Interviewer: The target is an ECF-like RNA polymerase sigma-70 protein from Rhodopirellula baltica.

Target sequence: MMQVNTNNNPVPDAFVRELTRSQNRLYGFVRCLLFDPKDIDDVLQDVNVVLLRKHDEFEMGTNFWAWASTIARFQVLTYCKRLGRERLVFDDSLLELIALDVQQMDSEIDDRMEVLQGCMEKLPTPQRQLLSMRYEPDSSLKLIAESLDRTVGSVRQALFRIRESLLGCVQQKLKAS

Starting minibinder: SKEKDEQIKKWFEKKIEKIELLHYGPNPSQKKIKKVRENIRKELKKMTKEEQLVVLRQNLKLFLEKHALLHNL

This is the structural model for those sequences.
Amino acid sequence: MMQVNTNNNPVPDAFVRELTRSQNRLYGFVRCLLFDPKDIDDVLQDVNVVLLRKHDEFEMGTNFWAWASTIARFQVLTYCKRLGRERLVFDDSLLELIALDVQQMDSEIDDRMEVLQGCMEKLPTPQRQLLSMRYEPDSSLKLIAESLDRTVGSVRQALFRIRESLLGCVQQKLKAS
Amino acid sequence: SKEKDEQIKKWFEKKIEKIELLHYGPNPSQKKIKKVRENIRKELKKMTKEEQLVVLRQNLKLFLEKHALLHNL
Repeated sequence: MMQVNTNNNPVPDAFVRELTRSQNRLYGFVRCLLFDPKDIDDVLQDVNVVLLRKHDEFEMGTNFWAWASTIARFQVLTYCKRLGRERLVFDDSLLELIALDVQQMDSEIDDRMEVLQGCMEKLPTPQRQLLSMRYEPDSSLKLIAESLDRTVGSVRQALFRIRESLLGCVQQKLKAS
Repeated sequence: SKEKDEQIKKWFEKKIEKIELLHYGPNPSQKKIKKVRENIRKELKKMTKEEQLVVLRQNLKLFLEKHALLHNL
């Protein structure tokens, strides 16, 4: 596999690991503040560009989320100012409080991923095979449908049923704990 | 009040469930999703800061509950 360096100033491996670990928190933070997927994607792209550009400003060994969330907060505020009066409903003090809540998410994410993995293992084999195809790089409903000699609508409905089954399983197991 | 907070949480959860059905379900519609999002935004503008925090925390909780499924399906 060929690795493409998208900037001319290499980023330390340790920073890349911190950045990768933070992506779910970044997504959760931005998603709860903005509702349009296009806005969420645009802001996350801007955030990741800024984080990579400023990697030398982060002191390794300190709290990565505290540093990254400050940048993310600025990017949300800046993006929303450009959108006009419908932009940000929430003020900056609320953004700060949510960033602190997000800091607690790592252990909860790990717990939920373990439960989800168990629920996925309980799926009937045809459903597990369909899920595996969906997770392949560059997958699409059209390609999956062609591979299985099914309609796109049929595949969409099957994946919807898998999603509902997994959500029910996860919710039941979390309620029991 | 705690009763008001629970009403807000149920209201928001119902809106999110509607968006997810319109996105992942058998009859998807981006137009209807946009209308639901607009309604959420308009209602949030009527709320106090404390009520808005209840919505934000509920949104984060729902993300945690559905995170892997949203990113994998």

Designer: Every structure and binding outcome here is computed from modelled interfaces, not measured.

Interviewer: The first trial makes substitutions R37K and L69K in the binder. Arg37 hydrogen-bonds to the backbone of target Phe35 and touches Asp36 and Pro37, while Leu69 rests on target Leu116. Is the target held more firmly?

Designer: No, about as firmly in the prediction, so neither is kept. Lys37 forms salt bridges with target Asp36, Asp39 and Glu86 but leaves Phe35. Lys69 adds target Met113 and a backbone hydrogen bond to Tyr135. Gains and losses may cancel.

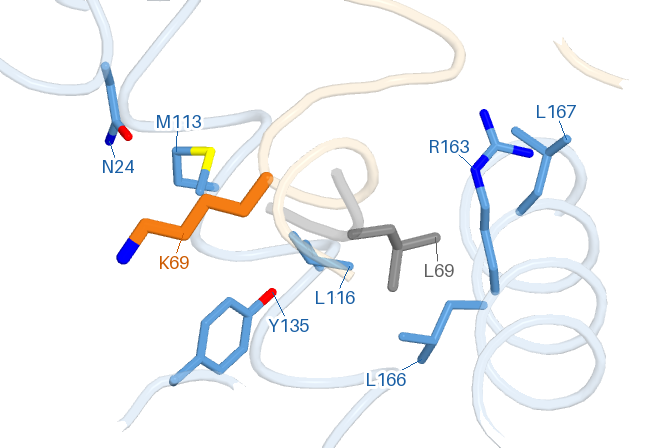
L69K near target Met113, Leu116 and Tyr135, with the old side chain gray, the new one orange and target residues blue. In every panel, a dashed line is a polar contact in that particular model; the text counts only contacts that most of the models share.

Interviewer: Binder Glu65 only grazes target Arg112, Leu167 and Gln171. Does E65S hurt binding?

Designer: No, predicted binding is essentially unchanged, and Glu65 stays. Serine finds no lasting contact, and the glutamate probably contributed little.

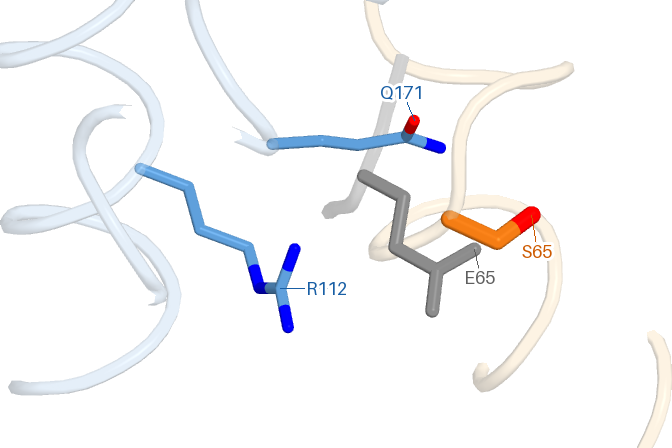
E65S with target Arg112 and Gln171.

Interviewer: Binder His67 has no consistent partner on the target. Is H67L a gain, a loss or neutral?

Designer: A predicted gain, and it becomes the working design. Leu67 packs against target Leu166 and Leu167, so a nonpolar side chain likely suits that patch better than histidine.

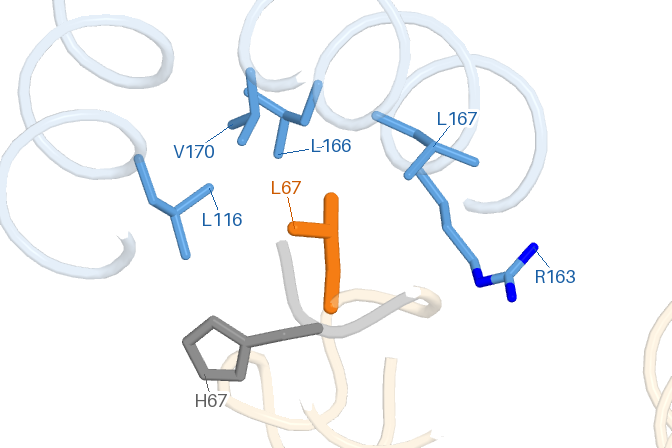
H67L near target Leu166 and Leu167, with the old binder laid onto the new pose.

Interviewer: Leu44, in the binder's second helix, sits against target Phe35, Val89 and Phe90. Does L44Q improve affinity?

Designer: No, predicted affinity drops sharply, so Leu44 stays. Glutamine hardly reaches those residues, and the binder shifts position. A polar amide is probably a poor match for this hydrophobic cluster.

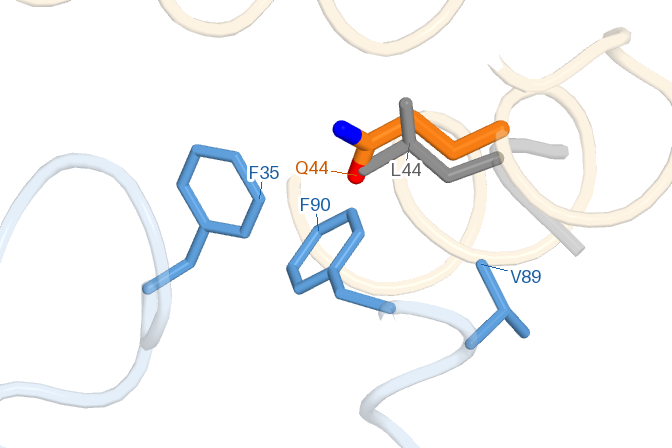
L44Q with target Phe35, Val89 and Phe90.

Interviewer: Next come R37A and L64V. Arg37 lies along target Phe35, Asp36 and Pro37. Leu64 touches target Met105, Glu108, Ile109 and Arg112, with a backbone hydrogen bond to the last. Is the grip firmer than the working design's?

Designer: Yes, it is predicted to be firmer, and both are carried forward. Ala37 makes only faint contact, and Val64 keeps all its partners but Arg112. Meanwhile binder Ile19 settles on target Phe35 and Pro37, and binder Glu20 pairs with target Arg31. Removing the arginine may let the first helix approach, but neither substitution can take the credit alone.

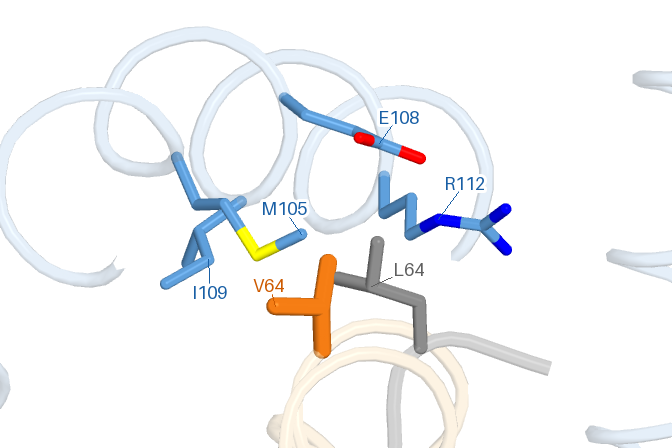
L64V with target Met105, Glu108, Ile109 and Arg112.

Interviewer: Leu56 nestles among target Cys32, Phe90, Leu94 and Ile98, and Val64 meets target Met105, Glu108 and Ile109. Do L56I and V64L hurt?

Designer: No, modelled binding hardly moves, and neither is adopted. Ile56 keeps the same partners, while Leu64 trades target Ile109 for Arg112. Both sites seem to tolerate similar aliphatic side chains.

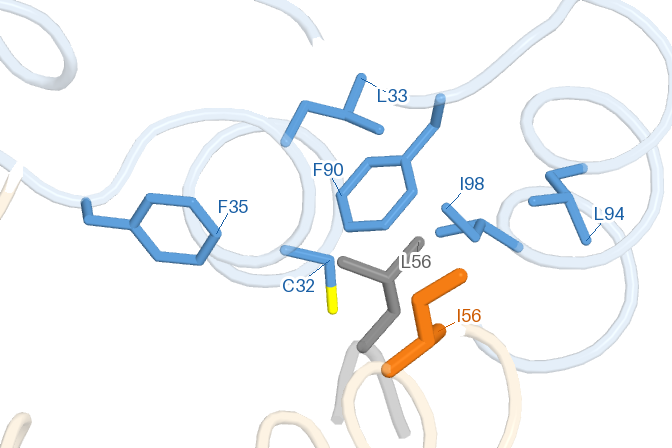
L56I with target Cys32, Phe90, Leu94 and Ile98.

Interviewer: In the binder's loops, Pro28 touches target Arg156 and Asn72 touches target Tyr135. How would you label P28E with N72M?

Designer: A predicted loss, so both are dropped. Glu28 gains a salt bridge to Arg156, while Met72 leaves Tyr135 for target Met113. Losing the tyrosine contact or proline's rigidity may outweigh the new charge pair.

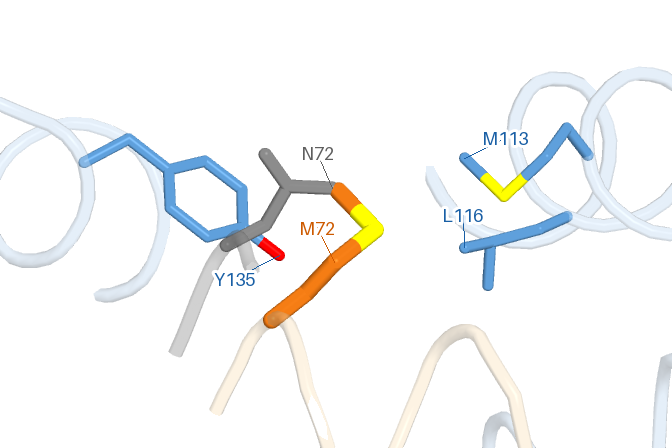
N72M with target Met113, Leu116 and Tyr135.

Interviewer: Now L56A and L69G. Leu56 contacts target Cys32, Phe90, Leu94 and Ile98, and Leu69 now lies on target Arg163, Leu166 and Leu167. Does affinity improve?

Designer: Yes, predicted affinity improves, and the pair enters the working design. Ala56 retains only Phe90 and Ile98, but Gly69 makes backbone hydrogen bonds to target Asn24 and Tyr135. Glycine may allow the tail a shape that other residues resist, though this trial cannot separate the two effects.

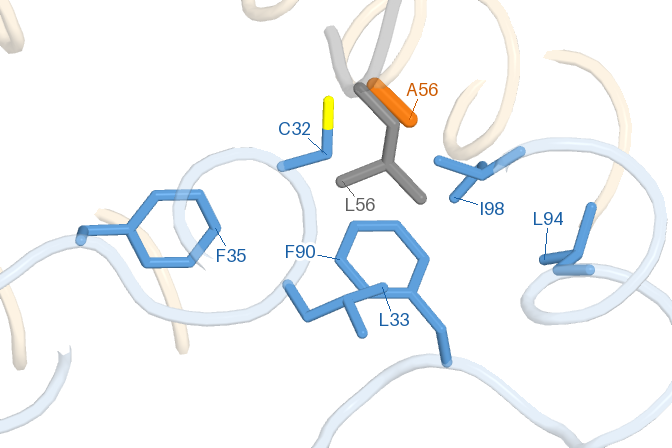
L56A with target Cys32, Phe90, Leu94 and Ile98.

Interviewer: Lys49 forms a salt bridge with target Asp91. Asn59 hydrogen-bonds to target Arg31, including its backbone, and touches Cys32. Do K49L and N59K give a firmer hold?

Designer: No, a much weaker one in the model, and both are discarded. Leu49 loses the salt bridge and scarcely meets the target. Lys59 bonds to the backbone of target Arg31 and Leu34 and reaches Phe35, but brings a positive charge beside the arginine. Either change could be responsible.

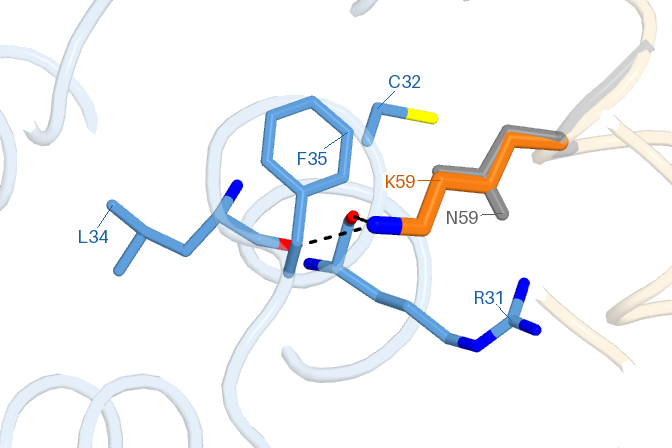
N59K with target Arg31, Cys32, Leu34 and Phe35.

Interviewer: Leu44 packs into target Phe35, Val89 and Phe90, and Gly69 bonds through its backbone to target Asn24 and Tyr135. Do L44Y and G69A hurt binding?

Designer: Yes, predicted binding suffers, so the working design stands. Tyr44 only skims target Phe35, Phe90 and Leu94, and Ala69 loses both hydrogen bonds. Tyrosine may fit the cluster poorly, alanine may restrict the tail, or both.

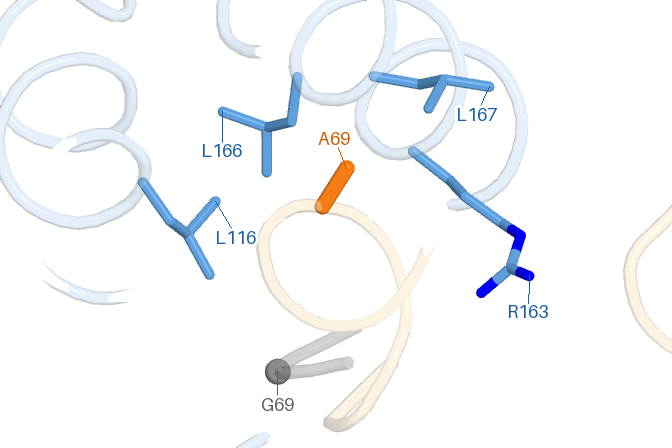
G69A near target Leu116, Arg163, Leu166 and Leu167, with the old binder laid onto the new pose.

Interviewer: Take N59E and G69P, replacing the asparagine bonded to target Arg31 and the glycine bonded to target Asn24 and Tyr135. Gain, loss or neutral?

Designer: A computed loss, and neither is kept. Glu59 swaps its hydrogen bonds for a salt bridge with Arg31. Pro69 rests on target Leu116 without glycine's bonds. As with alanine, a stiffer tail is a plausible cause, but position 59 may share the blame.

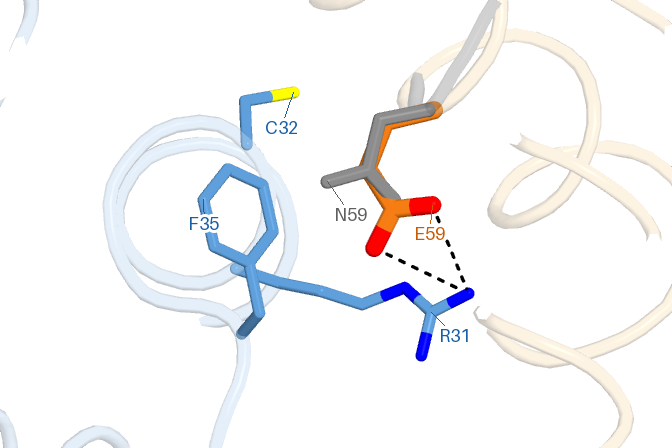
N59E with target Arg31, Cys32 and Phe35.

Interviewer: Ala56 touches target Phe90 and Ile98, and Leu67 by now lies against target Arg31. Do A56L and L67Y raise affinity?

Designer: No, predicted affinity is steady, and the working design is unchanged. Leu56 recovers target Cys32 and Leu94, and Tyr67 stays on Arg31. This hints that the earlier gain owed more to Gly69 than to Ala56, although the tyrosine clouds the comparison.

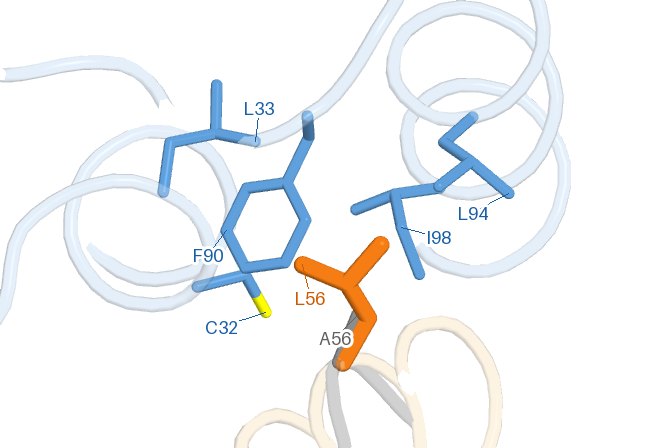
A56L with target Cys32, Phe90, Leu94 and Ile98.

Interviewer: Binder Leu53 leans on target Leu94. Does L53Y hold the target more firmly?

Designer: No, just as firmly by prediction, so leucine stays. Tyr53 adds target Leu97 and a hydrogen bond to Asp101, while binder Arg57 loses its packing against that aspartate. The exchange may be even.

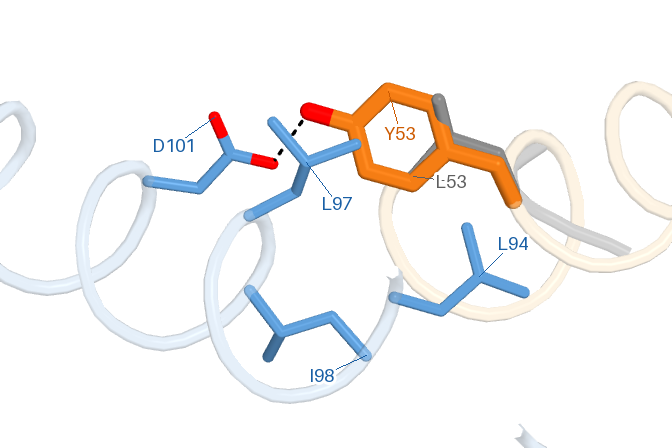
L53Y with target Leu94, Leu97, Ile98 and Asp101.

Interviewer: Pro28 rests against target Arg156. Does P28I hurt?

Designer: No, computed binding is much the same, and proline remains. Isoleucine makes the same contact, suggesting that proline's rigidity is not essential here.

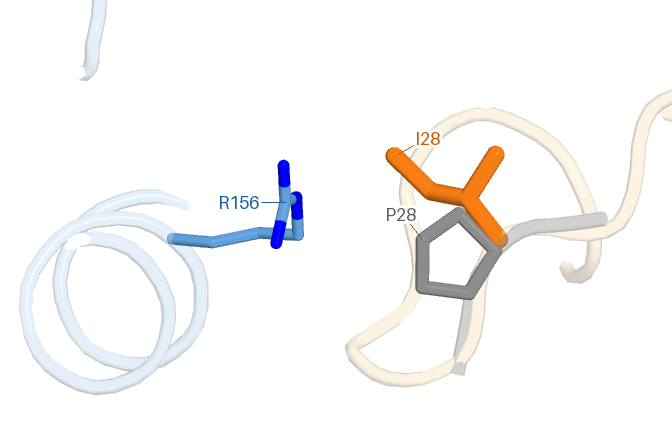
P28I with target Arg156.

Interviewer: Pro26 lies on target Phe160, while Asn72 touches target Tyr135 and makes a backbone hydrogen bond to Arg134. What label fits P26R with N72H?

Designer: Neutral in the prediction, and neither is retained. His72 preserves both interactions. Arg26 only brushes target Arg156 and Gln157, and binder Leu21 also leaves Phe160, so that patch appears secondary.

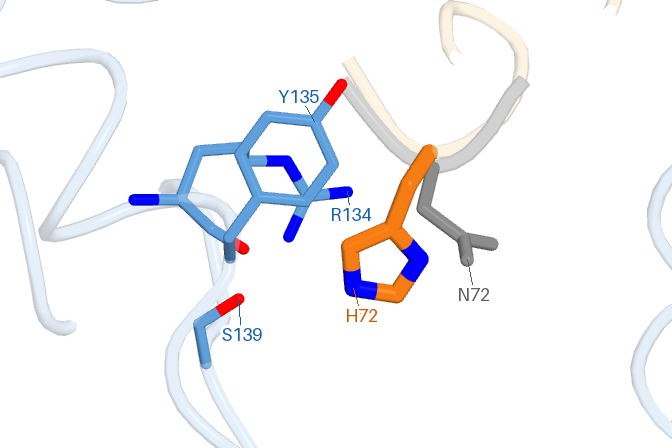
N72H with target Arg134, Tyr135 and Ser139.

Interviewer: Phe12, in the binder's first helix, touches target Phe35, and Leu53, in its third, touches target Leu94. Do F12P and L53P improve affinity?

Designer: No, predicted affinity falls steeply, and both are rejected. The model finds no reliable placement for the binder, so there are no new contacts to describe. Proline lacks the backbone hydrogen a helix needs, and may disrupt either helix.

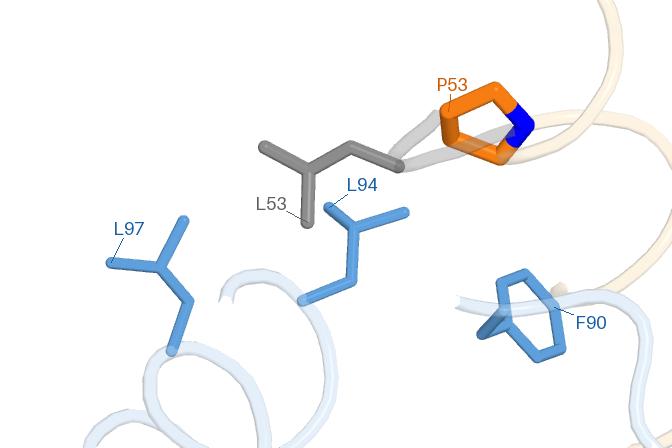
L53P near target Phe90, Leu94 and Leu97, with the variant laid onto the earlier design's pose.

Interviewer: Glu20 forms a salt bridge with target Arg31, and Leu44 sits on target Phe35, Val89 and Phe90. Is the hold firmer with E20G and L44Q?

Designer: No, it is predicted to be far weaker, with no trustworthy bound arrangement, so neither is kept. L44Q was very damaging alone and could explain this. Glycine also removes a charge and may loosen the first helix, but its share is unknown.

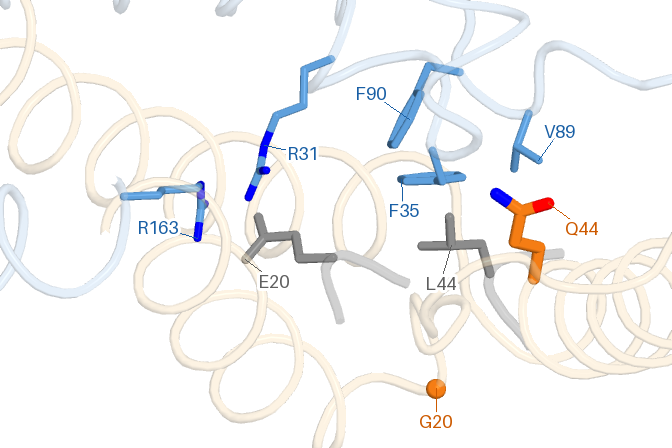
E20G and L44Q near target Arg31, Phe35, Val89 and Phe90, with the variant laid onto the earlier design's pose.

Interviewer: The binder's terminal Leu73 touches target Leu131, Arg134, Leu159 and Arg163, with a backbone hydrogen bond to Arg134. Does L73Y hurt?

Designer: No, predicted binding is essentially unchanged, and leucine stays. Tyr73 packs against target Met120, Leu131 and Tyr135 and adds a backbone bond to Arg163, while binder Gly69 loses its two hydrogen bonds. The new contacts may compensate, which suggests the tail can sit in more than one way.

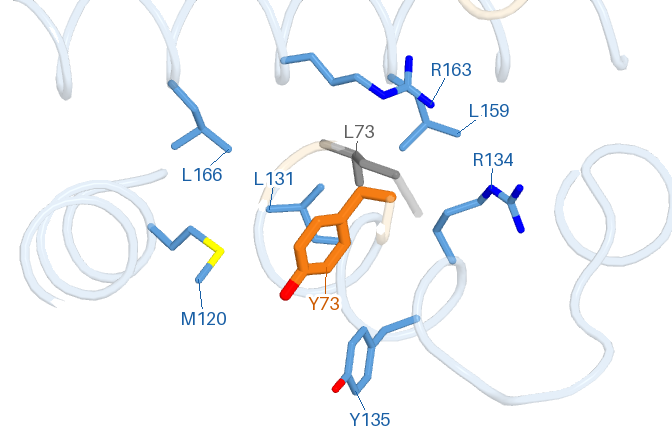
L73Y with target Met120, Leu131, Arg134, Tyr135 and Arg163.

Interviewer: Which design is best overall?

Designer: The working design carrying R37A, L56A, L64V, H67L and L69G, which is predicted to bind far better than the start.

Final sequence: SKEKDEQIKKWFEKKIEKIELLHYGPNPSQKKIKKVAENIRKELKKMTKEEQLVVARQNLKLFVEKLAGLHNL

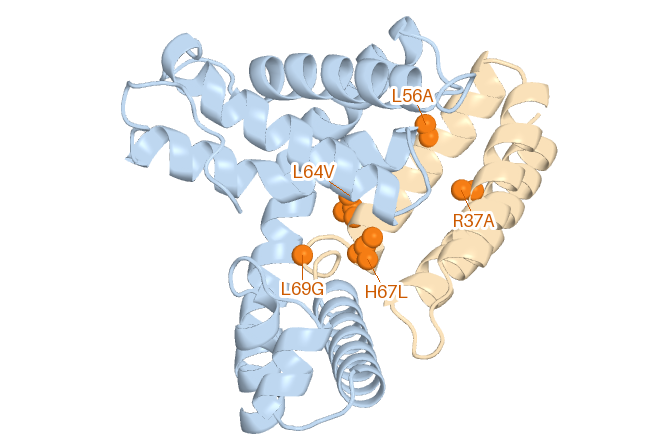
The final complex, with the target pale blue, the binder pale orange and side chains that differ from the start as orange spheres.

Interviewer: What does this target want from a binder?

Designer: The predictions most clearly favor leucine at binder position 44, against target Phe35, Val89 and Phe90. Binder Phe12, Ile19 and Ile40 add nonpolar cover to that phenylalanine at 35. Along the third helix, Leu60 and Phe63 pack against the target's helices, though neither is varied, and positions 53, 56 and 64 accept more than one hydrophobic side chain.

The models also favor keeping binder Lys49 opposite target Asp91, and binder Asn59 and Glu20 beside target Arg31, although that evidence comes from paired substitutions. Leucine beats histidine at 67. The best design has a small residue at 37 and a flexible glycine at 69, with Leu70 and Leu73 covering hydrophobic residues around target Arg163.

The predictions argue against glutamine at 44 and, less directly, against tyrosine there, prolines within helices, and alanine or proline at 69. An added salt bridge is no guarantee of better predicted binding.